# Nanobody substitutions against a grass stress-response A/B barrel protein

The target is a stress-response A/B barrel domain-containing protein from the grass family, Poaceae. The site considered here is a largely helical part of its surface, with both charged and nonpolar side chains.

Target sequence, possibly one domain of a longer protein: MAPRSIALALRSSLQSHSECGMGEVKHLCLVKFKEGVVVEDVLKGMADLAAQMDMVKSFEWGQDVLNQEMLTQGFTHVFSLTFASADDLTAYVSHEKHAAFAATFMAALEKVVVIDFPVAIAKPPPQA

Starting nanobody: QVQLQESGGGLVQPGSSLRLSCAASGFTFSKYAMAWVRQAPGKGPEWVSSISSSSDFKWYATSVKGRFSISRDNPSKTLYLQMNSLRPEDSAVYYCARLEYTPEELLRAYRGQGTQVTVSS

Here is the predicted structure of the unmutated complex.
Amino acid sequence: MAPRSIALALRSSLQSHSECGMGEVKHLCLVKFKEGVVVEDVLKGMADLAAQMDMVKSFEWGQDVLNQEMLTQGFTHVFSLTFASADDLTAYVSHEKHAAFAATFMAALEKVVVIDFPVAIAKPPPQA
Amino acid sequence: QVQLQESGGGLVQPGSSLRLSCAASGFTFSKYAMAWVRQAPGKGPEWVSSISSSSDFKWYATSVKGRFSISRDNPSKTLYLQMNSLRPEDSAVYYCARLEYTPEELLRAYRGQGTQVTVSS
């Protein structure tokens, strides 16, 4: 089955959270790559995309270090993008540069979970 | 009506170059991201390269990076793929694709009839 539902899931999440407030929104993708994928190339492609998209406030990613499959459910990598608002996230997912990358990104994945949420801070970061 | 017509394929020896073209009509070409997709016999489609509408973002599959170059000419509504240092594993039918970027259908694409590329000694 084509992974066409990721775009729908993103849109539905954005609409359900658009009234949550004035704060930042995070866009999290948990993924497992297909066998044989050169993960570094996908990571560089995402970083290149994020660097060209002004509405992306930050982009970060990581690989799971615990390797405990029952806890990870088989996912191995996480991508996190931060946006100033839900409108900015919507502009990102609708952008043609995102479309140019997203087809190739989705084709590299065995599975993916996407969660979008307004940021709630219980322990603020230290002041500089 | 969206129409995409690929051309420029052929039978060549390993190490050769080919330039594929895709003539587009029936839509505002300059507003869409475009891609090349290839399909070898008995295999699923492989996304080869994509390009944004203004050419300021390009992507390449690892298998072709450094050898292939995607480009477009928006006034002439034409998409190109320059293929250098061709290998037998590049043999496939190559399709030009218009990428759909609604959130619901990121992987949907309109494509043409394809052009055959065969690399053999």

All structures and binding outcomes here come from computation, and none has been measured. Residues are numbered sequentially along each chain, without an antibody numbering scheme. Each mutant is made from and compared with the baseline, the best design so far. The first baseline is the starting nanobody, which cannot be placed on the target with confidence.

## Ala33→Trp/Phe57→Thr

The predicted affinity conferred by Ala33→Trp/Phe57→Thr trails that of the baseline. The pair adds a bulky ring to CDR1 and removes one from CDR2. Neither design has a reliable binding geometry, so contacts cannot explain the decline.

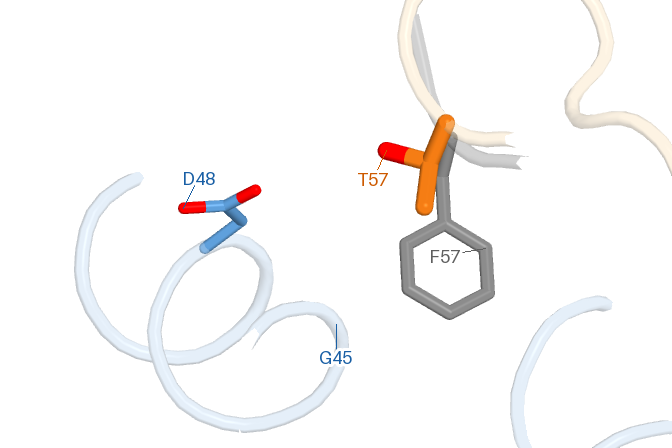
Phe57→Thr near target Gly45 and Asp48, with the old binder laid onto the new pose, the old side chain gray, the new one orange and target residues blue. Dashes in these pictures mark polar contacts in a single prediction; the text follows the consensus of the predictions, so the two can differ.

## Ser50→Tyr

When Ser50→Tyr is introduced into the baseline, predicted binding is weakened. This CDR2 position keeps a hydroxyl but now carries it on a large aromatic ring. Crowding is a possible cause, although the placement is uncertain both before and after.

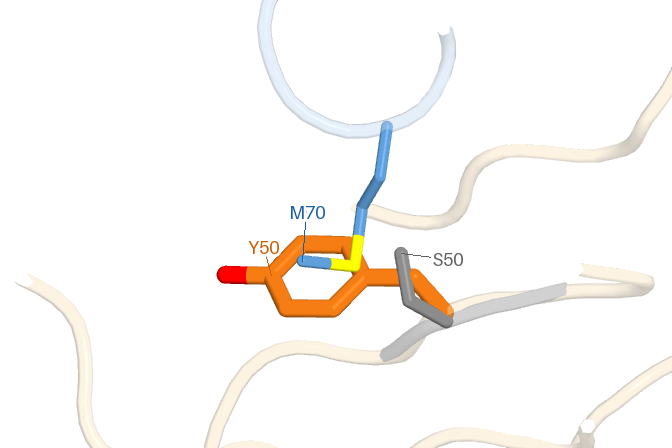
Ser50→Tyr near target Met70, with the old binder laid onto the new pose.

## Phe57→Tyr/Leu99→Pro

Against the target, the Phe57→Tyr/Leu99→Pro mutant is predicted to perform worse than the baseline. It adds a hydroxyl in CDR2 and constrains the CDR3 backbone. There is still no dependable interface to inspect, and either substitution could be responsible.

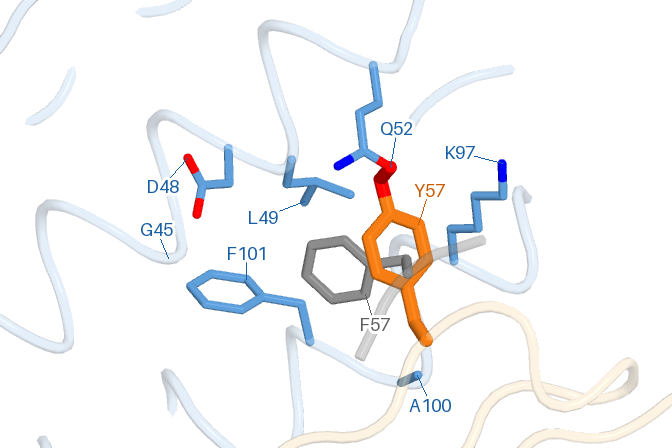
Phe57→Tyr among target residues including Asp48, Leu49, Gln52 and Lys97.

## Ile51→Val/Tyr101→Asn/Leu106→Phe

The computed affinity of Ile51→Val/Tyr101→Asn/Leu106→Phe falls below that of the baseline. One CDR2 side chain is shortened, while CDR3 loses an aromatic ring at one position and gains one at another. The complex remains too uncertain to suggest a reason.

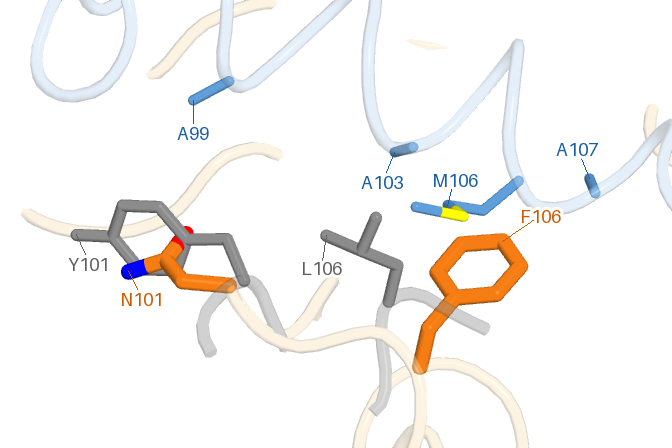
Leu106→Phe and Tyr101→Asn near target Ala99, Ala103, Met106 and Ala107, with the old binder laid onto the new pose.

## Ser53→Pro/Asp56→Gln/Leu106→Gly

When Ser53→Pro/Asp56→Gln/Leu106→Gly is introduced, modelled binding is essentially unchanged. CDR2 loses a hydroxyl and a negative charge, and CDR3 loses a hydrophobic side chain. A tie between two poorly placed designs says little about these positions, and the starting nanobody remains the baseline.

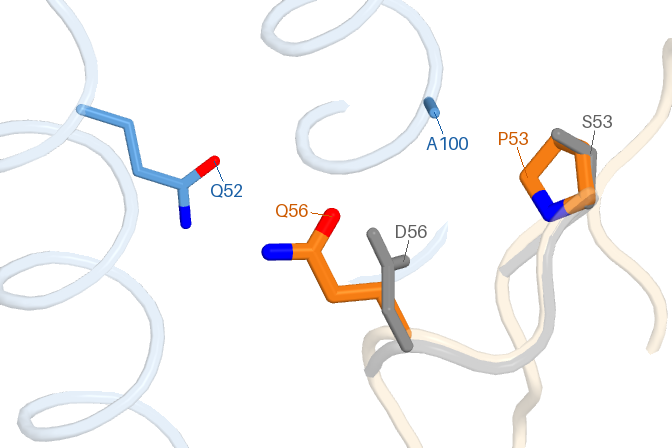
Asp56→Gln and Ser53→Pro near target Gln52 and Ala100, with the old binder laid onto the new pose.

## Ser52→Ala/Glu100→Lys/Pro103→Glu

Against the target, the Ser52→Ala/Glu100→Lys/Pro103→Glu mutant is predicted to outperform the baseline, and all three substitutions are carried forward. The nanobody now settles into a defined position. Its Ala52, in CDR2, only grazes target Glu96, Lys97 and Ala100, while its Lys100 and Glu103, in CDR3, make no consistent contact.

These contacts hardly explain the gain. Reversing a charge or removing a proline may alter the shape of CDR3, but no substitution is tested alone.

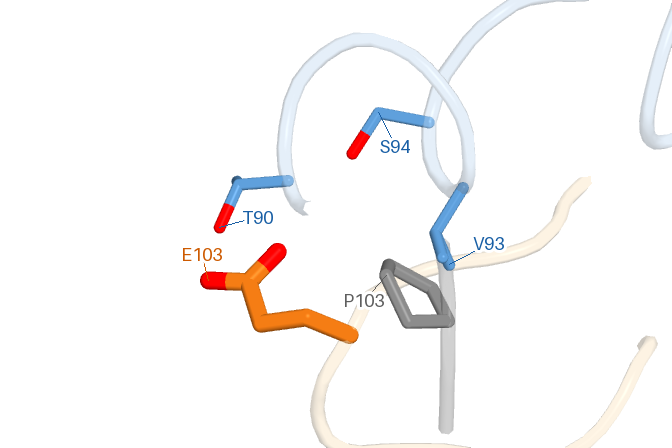
Pro103→Glu near target Thr90, Val93 and Ser94, with the old binder laid onto the new pose.

## Ala33→Gly/Ser50→Ala/Ala52→Lys

The expected affinity conferred by Ala33→Gly/Ser50→Ala/Ala52→Lys trails that of the baseline by a wide margin. In the baseline, binder Ala33 rests against target Glu96 and Ala100. Binder Ser50 also touches that alanine and hydrogen-bonds to its backbone.

The mutant has no reliable placement. It deletes a packing methyl group and a hydroxyl, and puts a long, positive side chain near target Lys97. Any of these could disrupt a close fit.

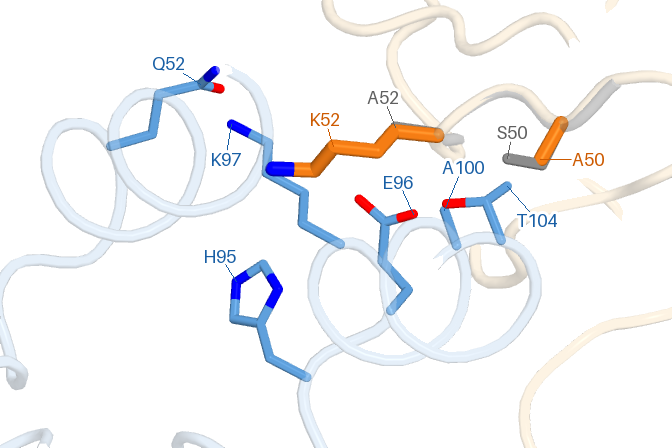
Ala52→Lys and Ser50→Ala near target residues including Glu96, Lys97 and Ala100, with the mutant laid onto the earlier pose.

## Ser30→Asp/Ser53→Pro/Ala109→Glu

When Ser30→Asp/Ser53→Pro/Ala109→Glu is introduced, predicted binding is greatly weakened. Binder Ser30 and Ala109 have no lasting target contact in the baseline. Ser53, however, lies against target Glu96 and hydrogen-bonds to it through both backbone and side chain.

Proline has neither an amide hydrogen nor a hydroxyl, which may be why the mutant loses its defined position. The added negative charges could also contribute.

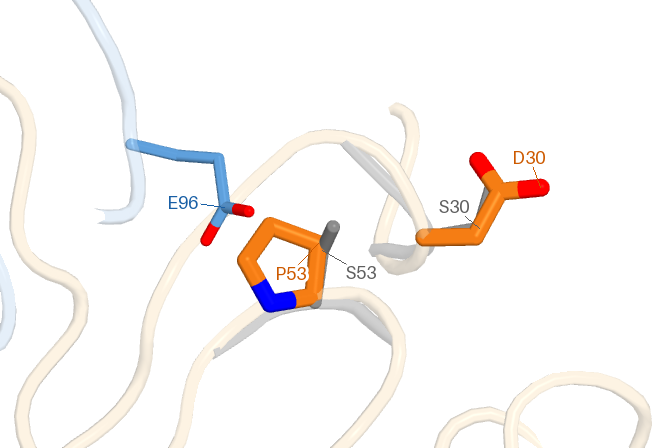
Ser53→Pro and Ser30→Asp with target Glu96, the mutant laid onto the earlier pose.

## Ala52→Ser/Phe57→Leu

Against the target, the Ala52→Ser/Phe57→Leu mutant is computed to perform far better than the baseline and replaces it. The restored Ser52 sits against target Lys97, which alanine only brushes. Binder Phe57 contacts target Ala100 and Phe101, whereas Leu57 lies against Asp48, Gln52 and Lys97.

A smaller, branched side chain may fit better than a flat ring among the carbon portions of these polar residues. The gain belongs to the pair, since neither substitution is isolated.

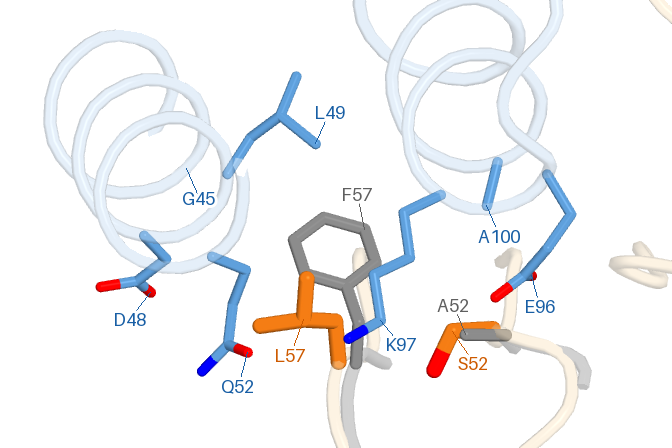
Phe57→Leu and Ala52→Ser among target residues including Asp48, Gln52, Lys97 and Ala100.

## Leu57→Tyr/Glu103→Pro

The predicted affinity conferred by Leu57→Tyr/Glu103→Pro falls far short of the baseline's. In the baseline, binder Leu57 meets target Asp48, Gln52 and Lys97, and binder Glu103 now hydrogen-bonds to target Thr90. The mutant cannot be positioned reliably. The ring may be too bulky, while proline removes the hydrogen-bonding side chain and may reshape CDR3.

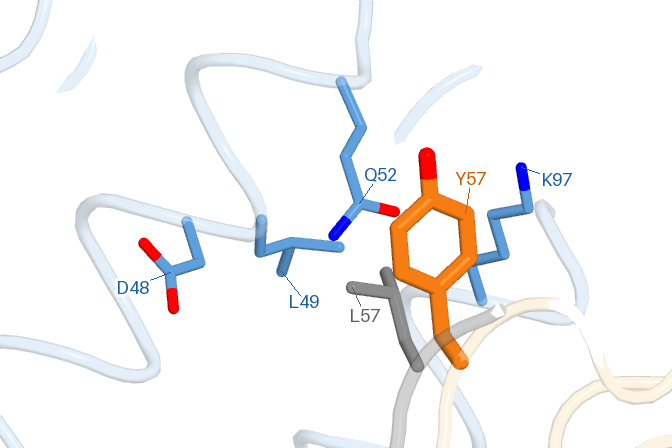
Leu57→Tyr beside target Asp48, Leu49, Gln52 and Lys97.

## Leu106→Gly

When Leu106→Gly is introduced, modelled binding is improved, and the mutant becomes the baseline. Neither residue at this CDR3 position holds a contact with the target, so the effect appears indirect. Nearby, binder Glu103 gains packing against target Thr90 alongside its hydrogen bond. Glycine's flexibility, or the loss of bulk, may let the loop settle closer.

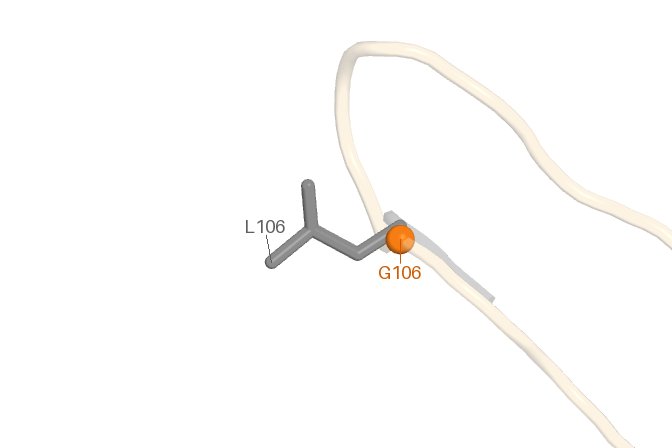
Leu106→Gly, with no target residue near enough to be drawn.

## Lys100→Val/Glu103→Phe

Against the target, the Lys100→Val/Glu103→Phe mutant is predicted to perform on par with the baseline and is not kept. Lysine and valine at binder position 100 both just skim target Ala99. Binder Phe103 gives up glutamate's hydrogen bond and packing with target Thr90 for glancing contact with target Pro3 and Arg4. The Thr90 interaction thus seems dispensable, unless the two substitutions offset each other.

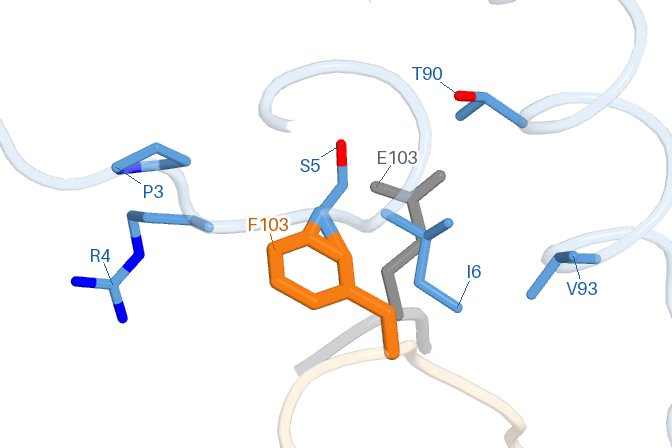
Glu103→Phe near target residues including Pro3, Arg4, Thr90 and Val93.

## Leu57→Lys/Trp59→Tyr

The computed affinity conferred by Leu57→Lys/Trp59→Tyr lies far below that of the baseline. Before the change, binder Leu57 contacts target Asp48, Leu49, Gln52 and Lys97, and binder Trp59 covers target Leu49, Ala100, Phe101 and Thr104. Together they bridge two helical stretches.

Afterwards, no dependable complex emerges. Lysine brings a charge near target Leu49 and Lys97, and tyrosine offers less nonpolar surface than tryptophan, so either may undermine this patch.

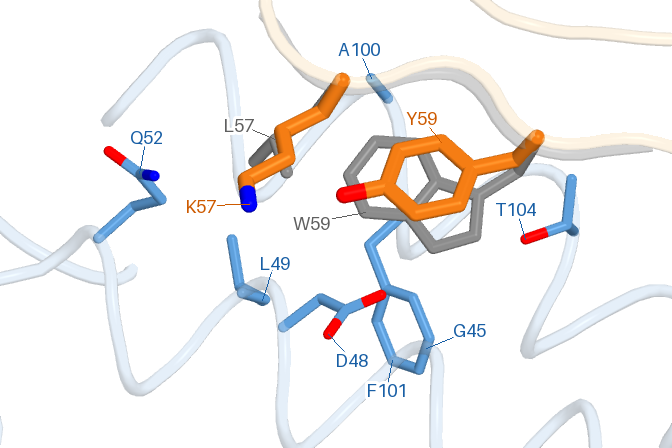
Trp59→Tyr and Leu57→Lys near target residues including Leu49, Ala100, Phe101 and Thr104, with the mutant laid onto the earlier pose.

## Lys58→Ile

When Lys58→Ile is introduced, predicted binding is left essentially unchanged. Although this CDR2 position lies between two interface residues, neither side chain engages the target consistently. Framework Trp47 gains a contact with target Thr104 without evident benefit, and the baseline keeps Lys58.

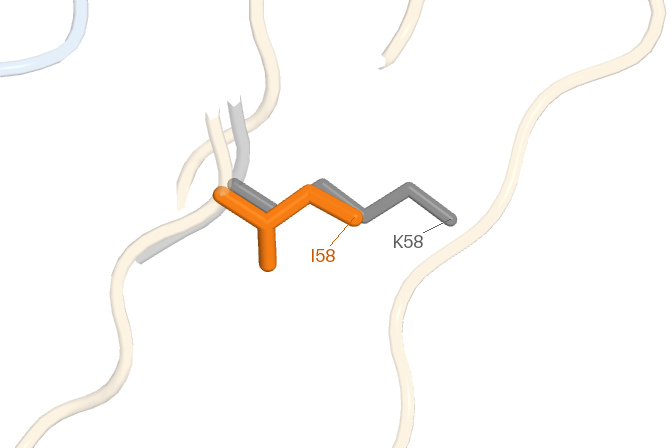
Lys58→Ile, with no target residue close enough to show.

## Ser54→Glu

Against the target, the Ser54→Glu mutant is expected to perform about as well as the baseline. Neither serine nor glutamate makes a persistent target contact here, which probably explains why this part of CDR2 tolerates added length and charge. The substitution is not carried forward.

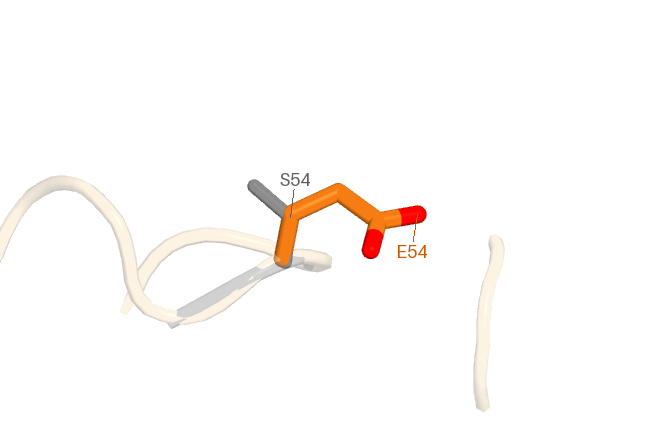
Ser54→Glu, with no target residue within drawing distance.

## Leu107→Trp

The modelled affinity conferred by Leu107→Trp trails that of the baseline, which stays in place. In CDR3, Leu107 lies against target Ala99 and Ala103, whereas tryptophan keeps only Ala99. Binder Tyr101 also loses its packing with target His98, Ala99 and Ala102 and picks up Ser94. The larger ring appears to displace a neighbour from its seat on the helix.

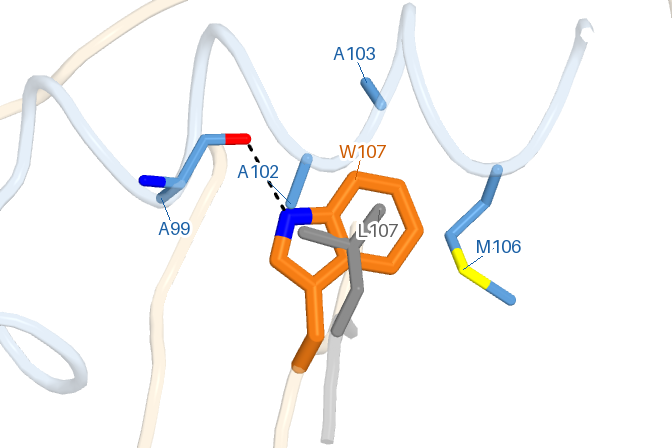
Leu107→Trp beside target Ala99, Ala102, Ala103 and Met106.

## Phe57→Leu/Glu100→Lys/Pro103→Glu/Leu106→Gly

The best design of the series carries these four substitutions, with position 52 back at its original serine. It is predicted to bind far better than the starting nanobody, and its modelled interface is moderately confident.

Final nanobody: QVQLQESGGGLVQPGSSLRLSCAASGFTFSKYAMAWVRQAPGKGPEWVSSISSSSDLKWYATSVKGRFSISRDNPSKTLYLQMNSLRPEDSAVYYCARLKYTEEEGLRAYRGQGTQVTVSS

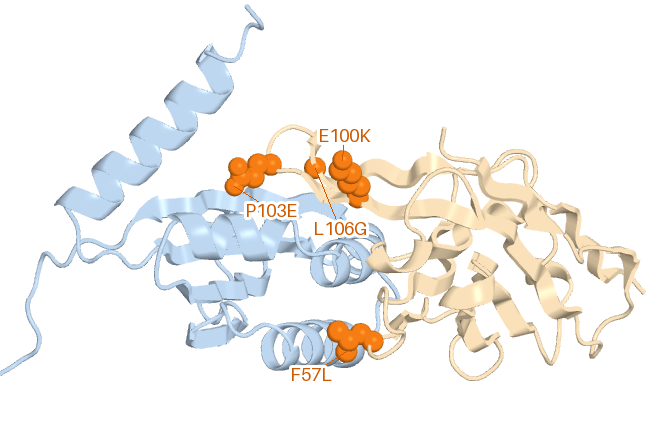
The whole final complex, with the target pale blue, the binder pale orange and side chains that differ from the start as orange spheres.

## What this target wants from a binder

The predictions favor a nonpolar pair in CDR2: leucine at 57, between target Leu49, Gln52 and Lys97, and tryptophan at 59, over target Leu49 and Phe101. They also favor small residues around target Glu96, Lys97 and Ala100, where binder Ala33 and Ser52 pack closely and Ser50 and Ser53 supply hydrogen bonds. Most of this evidence comes from combined substitutions, so it supports these groups more firmly than any one member.

In CDR3, the models favor Tyr101 and a medium-sized Leu107 against the alanine-rich helix around target Ala99, with glycine preferred to leucine at binder position 106. Binder Leu99 and Trp47 add nonpolar contact, and salt bridges join binder Asp56 to target Lys97 and binder Lys65 to target Asp41, though none of these four is tested alone.

Changes that accompany weaker predicted binding, and are best avoided, include bulky residues at binder positions 33, 50 and 107, aromatic rings or lysine at 57, a smaller ring at 59, and loss of the serine hydrogen bonds once the interface has formed. Proline at 99 or 103 is also suspect. Positions 54 and 58 tolerate the substitutions tried, as do 100 and 103 when changed together to valine and phenylalanine, but none of these brings a predicted gain.